The target is ribosomal protein S18 acetylase RimI, from Pseudomonadota.

Target sequence: MESGSDHSQTPMSQVAIQAAKPSQFELLARMNKELIEDEGHRNPMNVEELCQRFERFVSTEGYSLDVILWCNEVIGFATYRQEPDSAEACGYHIHLRQFYISRDVRGRGLGSLAFESLTRARFKRGERLFLNVLETNPRGKEFWKKTGFKPYDTTMEQVVQG

Starting binder sequence: MDFDALFRYDPRFPSAYLWFESVGDQLLRAVWSGEIRSAAQLRDALDRLDRAYLEEAGRPYYYDPYDRHAINREIRRLE

In silico complex, binder last:
């Protein structure tokens, strides 16, 4: 066994992916409020409503909800599920509905590391991942392009003018 | 599934918004299971859901891109 210098293992700590516990849902709901703001999303839910939505996501709608850990702290979360898709050879795609990294730790490359860690821990080679990015979230669009996502379709809206 | 019961607001939900989102997911599952087989059926279900939400909330549903994106994708696939 080659015993190298362990000092080379002090880069930014590894990101861990762990299934969220119900005791964490309030923290995640507060993070979800931040995600809604970052996206420019019109979702009006308060923290209590977001907690109950996490419960429904996991208990009824088949979502997996993971916390993202760095230095033993929850720094974000991810929400995803398989959805039937007859266009895929395997019969499904993965919908990454939510992915959030706390504002407190941004600017450190942790978003890319977290996504890589999530992919390694949860997804298989060849699976197609879908996500949506709002036009009100240009930073999110740039992040996902850098990780390798390409636009597939566009939702467009207009308010009818008087 | 009993579509008439599905569009009756369920006051056990904390808000009309959460109820609406729950019914949207049930419609997707009905498409995936084959209970809804045509774009016309799905559009009718969405119209009924929108009307039921407006009645309960007193205002139109404000678009959530995920809810509408997934349903619109299924409408295109059924056409």
């Amino acid at each position: 066994m080659e015993s190298g210098s362990d000092h080379s293992q002090t880069p930014m700590s590894q990101v861990a992916i762990q299934a969220a516990k119900p005791s964490q849902f309030e923290l995640l709901a507060r993070m979800n409020k931040e995600l809604i703001e970052d996206e420019g999303h019109r979702n009006p839910m308060n923290v209590e409503e977001l907690c109950q939505r996490f419960e429904r996501f996991v208990s009824t709608e088949g979502y997996s909800l993971d916390v993202i850990l760095w230095c033993n702290e929850v720094i974000g979360f991810a929400t995803y599920r398989q959805e039937p898709d007859s266009a895929e050879a395997c019969g499904y795609h993965i919908h990454l509905r939510q992915f959030y990294i706390s504002r407190d730790v941004r600017g450190r490359g942790l978003g890319s590391l977290a996504f890589e860690s999530l992919t390694r821990a949860r997804f298989k080679r060849g699976e197609r991942l879908f996500l949506n990015v709002l036009e009100t979230n240009p930073r999110g669009k740039e992040f996902w392009k850098k990780t390798g996502f390409k636009p597939y379709d566009t939702t467009m809206e207009q308010v009818v003018q008087g | 599934m009993d579509f008439d019961a599905l569009f009756r607001y369920d006051p056990r939900f904390p808000s009309a918004y959460l109820w609406f989102e729950s019914v949207g997911d049930q419609l997707l599952r009905a498409v995936w299971s084959g209970e809804i087989r045509s774009a016309a059926q799905l559009r009718d279900a969405l119209d009924r859901l929108d009307r039921a939400y407006l009645e309960e909330a007193g205002r139109p549903y404000y678009y959530d891109p995920y809810d509408r994106h997934a349903i619109n994708r299924e409408i295109r696939r059924l056409e």

Every structure and binding effect described here is a computational prediction, and none comes from experiment.

## Glu21Trp/Pro65Val/His69Leu

What happens if the binder takes three hydrophobic substitutions at once, Glu21Trp/Pro65Val/His69Leu? They are predicted to weaken binding sharply, and the starting design stays.

In that design, Glu21 on helix 1 forms salt bridges with the target's Arg53, Arg56 and Arg97. On helix 3, Pro65 rests against the target's His41 and Leu134, and His69 against its Asn132. The candidate has no reliable modelled pose, so its contacts cannot be read. Removing a negative charge from a cluster of arginines is a plausible cause, but the other substitutions may share the blame.

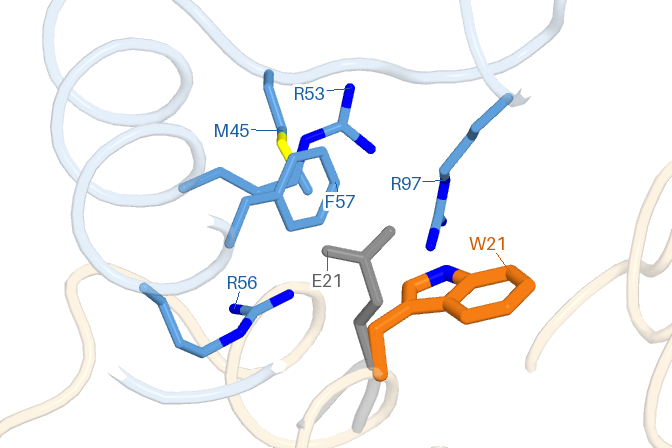
Glu21Trp, overlaid on the earlier pose near the target's Arg53, Arg56 and Arg97, with the old side chain gray, the new one orange and target residues blue. Dashes in these pictures mark polar contacts in a single prediction; the description keeps to bonds found in a majority of the models.

## Asp67Glu

Does it matter if an acid on helix 3 grows by one carbon, as in Asp67Glu? The change is expected to hurt a great deal, and it is dropped.

The binder's Asp67 forms a salt bridge with the target's Arg97, whereas Glu67 finds no stable partner. The binder's Leu18 also loses its packing against the target's Arg53 and its backbone hydrogen bond with Arg56, although helix 3 gains contacts with the target's Asn132 and Phe130. The longer side chain seems to put the same charge in a less useful place.

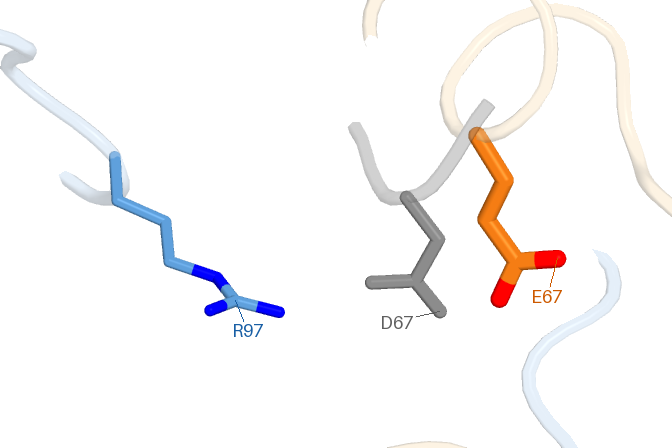
Asp67Glu beside the target's Arg97.

## Arg29Gln/Tyr63Phe/Asp67Glu

How does that substitution fare in company, as Arg29Gln/Tyr63Phe/Asp67Glu? This candidate is predicted to boost binding and becomes the best design so far, with all three substitutions carried forward.

The binder's Arg29, on helix 1, hydrogen-bonds to the backbone of the target's Glu61 but sits close to the like charge of its Arg81. Neutral Gln29 only grazes both, which may relieve repulsion. In the binder's loop, Tyr63 brushes the target's Arg42, while Phe63 makes no lasting contact. Glu67 hardly reaches the target's Arg97. Elsewhere, the binder's Tyr66 gains a hydrogen bond to the target's Glu39, and His69 settles against its Asp153. No single substitution can take the credit, but the cost of Glu67 is evidently offset or avoided here.

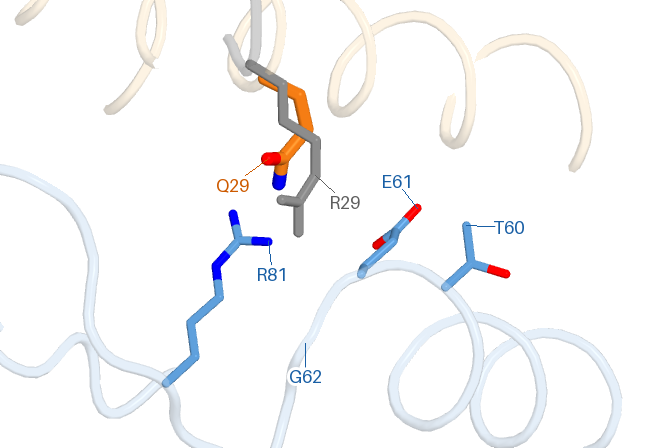
Arg29Gln near the target's Glu61 and Arg81.

## Arg12Ser/Asp25Asn/Ser33Ala

What comes of Arg12Ser/Asp25Asn/Ser33Ala, which removes two charges and a hydroxyl? Predicted binding is essentially unchanged, and the substitutions are not kept.

Binder positions 12 and 33 have no steady hold on the target before or after. On helix 1, Asp25 forms a salt bridge with the target's Arg81 while lying against the like-charged Glu61. Asn25 keeps that packing and hydrogen-bonds to Arg81, so a lost attraction may be balanced by a lost repulsion. The binder's loop gains contacts with the target's His41 and Arg42, while contacts with its Pro44, Glu49 and Arg56 slip away.

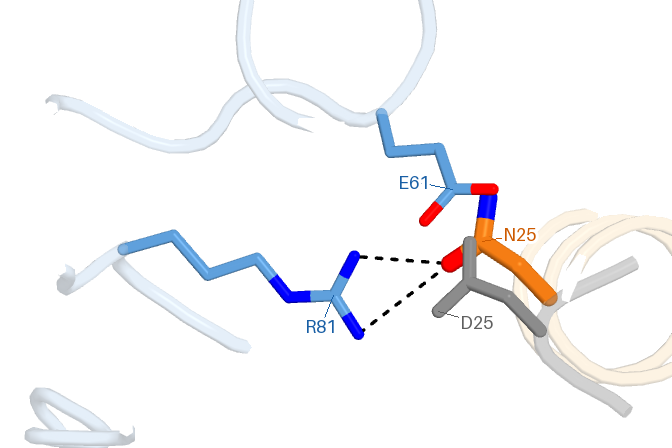
Asp25Asn with the target's Glu61 and Arg81.

## Tyr17Trp/Glu21Lys/Glu67His

What should we expect from Tyr17Trp/Glu21Lys/Glu67His, which enlarges a ring and replaces two acids? A large drop in binding is predicted, so the candidate is set aside.

The binder's Tyr17, on helix 1, had lain against the target's Pro44 and Met45, and Glu67 had only skimmed its Arg97. No trustworthy pose emerges for the candidate. Lys21 would bring a positive charge to the target arginines that Glu21 pairs with, making repulsion a likely contributor, though the effects of Trp17 and His67 cannot be separated from it.

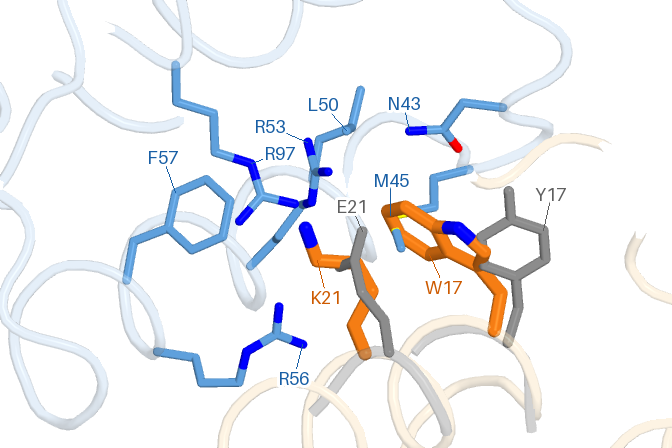
Tyr17Trp and Glu21Lys, overlaid on the earlier pose near the target's Met45, Arg53, Arg56 and Arg97.

## Asp25His

What does a ring do at binder position 25, with Asp25His? It is predicted to diminish binding, and Asp25 stays.

Like asparagine, histidine lies against the target's Glu61 and trades the salt bridge with its Arg81 for a hydrogen bond. The binder's His69 gains a hydrogen bond to the target's Thr155, but Tyr66 loses the one to Glu39. Since the candidate with Asn25 holds level, the ring's bulk may matter more than the missing charge, though the local contacts do not settle this.

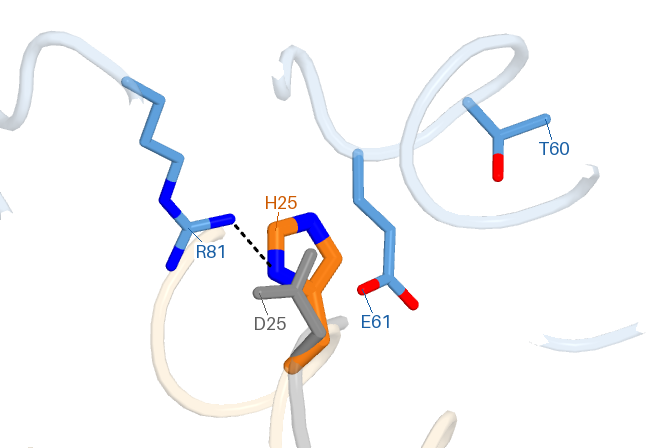
Asp25His with the target's Glu61 and Arg81.

## His69Lys

And if helix 3 takes a flexible positive side chain, through His69Lys? The prediction is for little change in binding, and His69 is retained.

The binder's His69 packs against the target's Asp153 and hydrogen-bonds to it. One might expect lysine to form a salt bridge there, but Lys69 lies against the target's Thr155. The binder's Tyr66 shifts its hydrogen bond from the target's Glu39 to Glu83, and Pro65 loses touch with the target's His41 and Leu134. Helix 3 appears to exchange one set of contacts for another of similar worth.

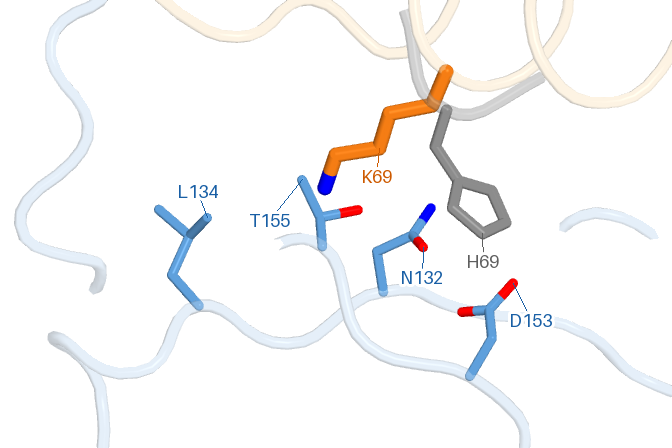
His69Lys near the target's Asp153 and Thr155.

## Leu28Glu

What follows from adding an acid to helix 1 with Leu28Glu? Binding is predicted to weaken greatly, and the substitution is discarded.

The binder's Leu28 makes only glancing contact with the target's Arg81, and the candidate cannot be placed on the target with confidence. So faint a contact does not explain so large a loss. Leucine may support the binder's own fold, or the new charge may sit badly near the target's Glu83.

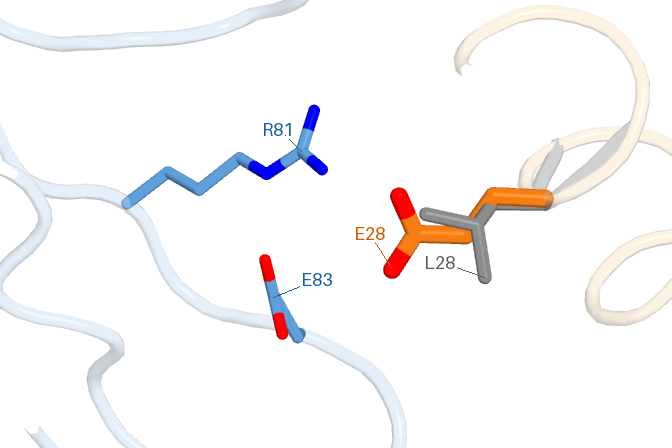
Leu28Glu, overlaid on the earlier pose near the target's Arg81 and Glu83.

## Pro14Leu

How does the loop before helix 1 respond to Pro14Leu? The substitution is predicted to strengthen binding, and it is carried forward in the new best design so far.

The binder's Pro14 touches only the target's Gln52. Leu14 spreads across the target's Glu48, Glu49 and Gln52, and its backbone hydrogen-bonds to Gln52. The binder's Arg12 and Leu18 also engage Gln52, and Phe13 meets the target's Arg56, while a salt bridge between binder Arg76 and target Asp153 is lost. Leucine probably suits this polar helix because it can lie along the carbon stems of the side chains. Replacing proline also frees a backbone NH and may let the loop settle closer.

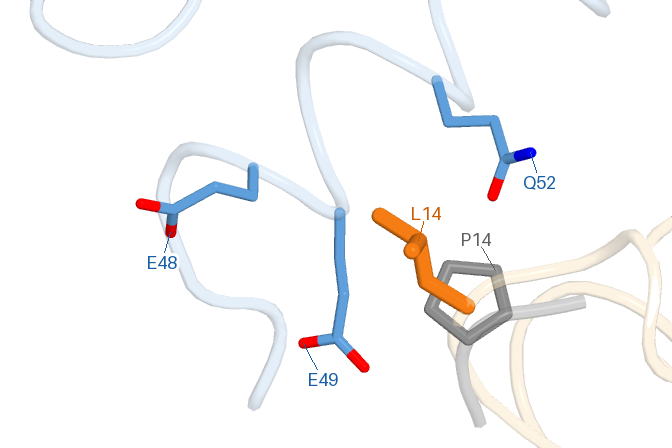
Pro14Leu with the target's Glu48, Glu49 and Gln52.

## Phe13Tyr/Asp25Tyr/Glu74Ser

Where do two tyrosines and a serine, Phe13Tyr/Asp25Tyr/Glu74Ser, take the design? They are expected to hurt badly, and none is kept.

In the binder's loop, Tyr13 only brushes the target's Arg56, where Phe13 had packed. Tyr25 lies against the target's Glu61 and Arg81 without the salt bridge, and Ser74 on helix 3 gives up a faint contact with the target's Pro84. The binder also loses Trp32's packing against the target's Arg81 and hydrogen bonds to its His41 and Glu39. A poor fit for rings at position 25 would agree with the histidine result, but tyrosine is not tested alone.

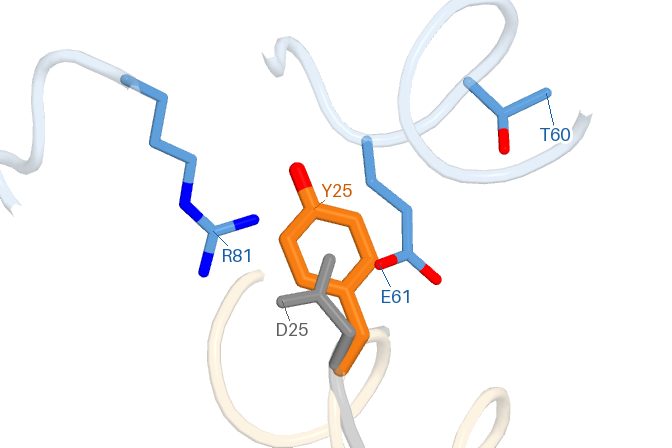
Asp25Tyr with the target's Glu61 and Arg81.

## Glu21Met/Asp64Ile/Tyr66Arg

What if all three binding segments around the arginine-rich region change together, as Glu21Met/Asp64Ile/Tyr66Arg? The candidate is predicted to diminish binding severely and is left behind.

In the best design so far, Glu21 pairs with the target's arginines, and Asp64 in the loop joins it at Arg53 and Arg97 while hydrogen-bonding to His41. Tyr66 on helix 3 hydrogen-bonds to the target's Glu39 and lies against its His41, Asn132 and Leu134. The candidate adopts a different pose, with Met21 on the target's Pro22, Arg66 on its Ala19, and Ile64 without a stable partner. Losing both acids and the ring probably leaves too little to hold the original site.

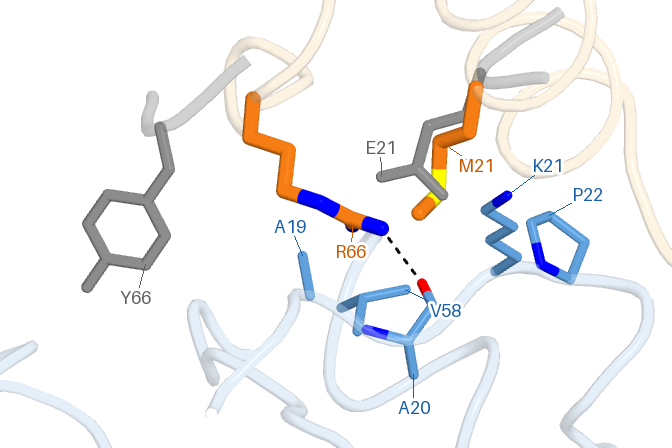
Tyr66Arg and Glu21Met near the target's Ala19 and Pro22, with the old binder overlaid on the new pose.

## Leu14Gly

What happens when binder position 14 has no side chain, as in Leu14Gly? This is expected to hurt, so Leu14 remains.

Gly14 keeps none of leucine's contacts with the target's Glu48, Glu49 and Gln52, and the binder's Phe13 comes away from the target's Arg56. Glycine has a backbone NH too, so the advantage over proline probably involves leucine's packing, and perhaps a loop less floppy than glycine makes it.

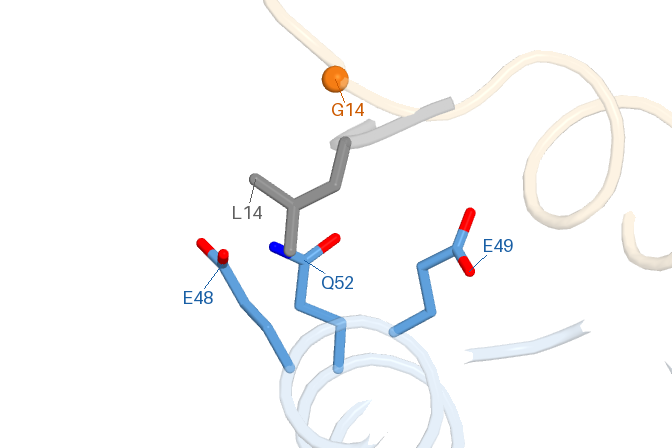
Leu14Gly near the target's Glu48, Glu49 and Gln52.

## Glu21Asp

Does shortening an acid on helix 1 make a difference, with Glu21Asp? It is predicted to weaken binding drastically, and Glu21 stays.

The candidate has no dependable pose, even though its charge is unchanged. This substitution isolates binder position 21, and it suggests that glutamate's length is needed to reach the target's Arg53, Arg56 and Arg97 together. Aspartate also favors helices less, which could add to the loss.

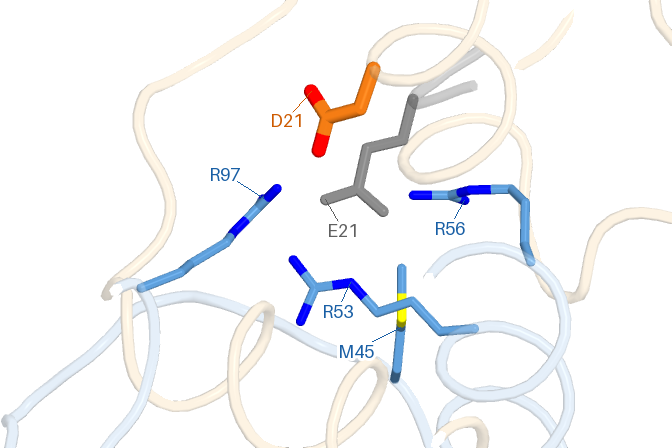
Glu21Asp, overlaid on the earlier pose near the target's Arg53, Arg56 and Arg97.

## Glu21Tyr/Trp32Thr/Glu67Lys

How does the binder fare with Glu21Tyr/Trp32Thr/Glu67Lys? These substitutions are expected to hurt heavily and are not adopted.

Again the pose is too uncertain to read. Tyr21 cannot form glutamate's salt bridges, and Lys67 would put a positive charge near the target's Arg97. Threonine is much smaller than the binder's Trp32, which on helix 1 covers the target's Arg81, Glu83 and Pro84. Any of these could contribute.

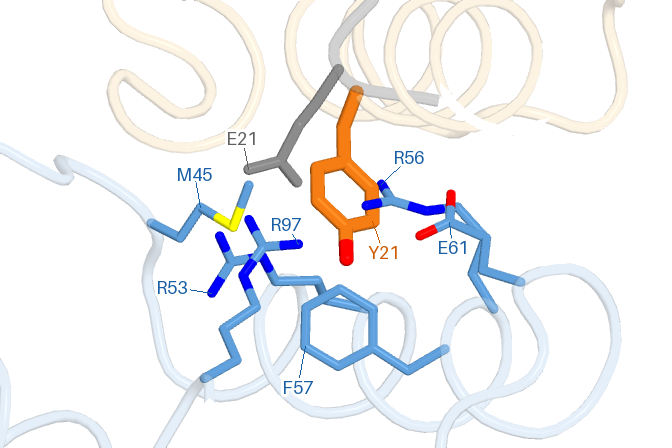
Glu21Tyr, overlaid on the earlier pose near the target's Arg53, Arg56 and Arg97.

## Leu14Phe/Asp64Thr/Glu67Tyr

What about two aromatic rings and a threonine, Leu14Phe/Asp64Thr/Glu67Tyr? A steep fall in binding is predicted, and the best design so far stands.

No convincing pose is found. Thr64 lacks the charge with which the binder's Asp64 holds the target's Arg53 and Arg97, and Tyr67 removes another acid near Arg97. Phe14 might fit the target's Glu48, Glu49 and Gln52 less well than leucine does, but this combination cannot tell us.

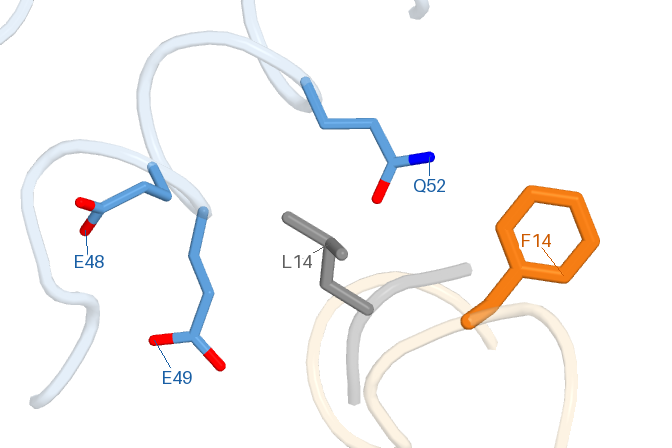
Leu14Phe, overlaid on the earlier pose near the target's Glu48, Glu49 and Gln52.

## The overall best design

The best design carries Pro14Leu/Arg29Gln/Tyr63Phe/Asp67Glu. It has a confidently modelled interface and is predicted to bind much more strongly than the starting design.

Final binder sequence: MDFDALFRYDPRFLSAYLWFESVGDQLLQAVWSGEIRSAAQLRDALDRLDRAYLEEAGRPYYFDPYERHAINREIRRLE

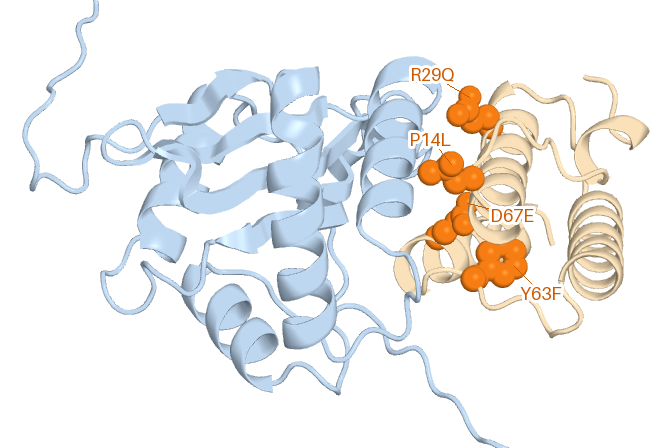
The final complex, with the target pale blue, the binder pale orange and side chains that differ from the start shown as orange spheres.

So what does this target want from a binder? Above all, the predictions favor well-placed acids facing its Arg53, Arg56 and Arg97. Binder position 21 calls for glutamate, since every candidate that replaces it fares far worse, even with aspartate. Asp64 serves the same cluster, though it is only ever replaced alongside other residues.

Around that center, the predictions favor leucine at binder position 14, lying along the target's Glu48, Glu49 and Gln52, and a small polar residue at 25, by its Glu61 and Arg81. The binder's Tyr17 and Leu18 cover the target's Met45, Trp32 covers its Arg81, Glu83 and Pro84, and Pro65 and Tyr66 cover its His41 and Leu134, although none of these is tested singly. Binder position 69 accepts histidine or lysine. Gln29, Phe63 and Glu67 are favored only as a set.

The predictions argue against positive or uncharged replacements for the acids at binder positions 21 and 64, rings at 25, glycine at 14, glutamate at 28, and Asp67Glu on its own.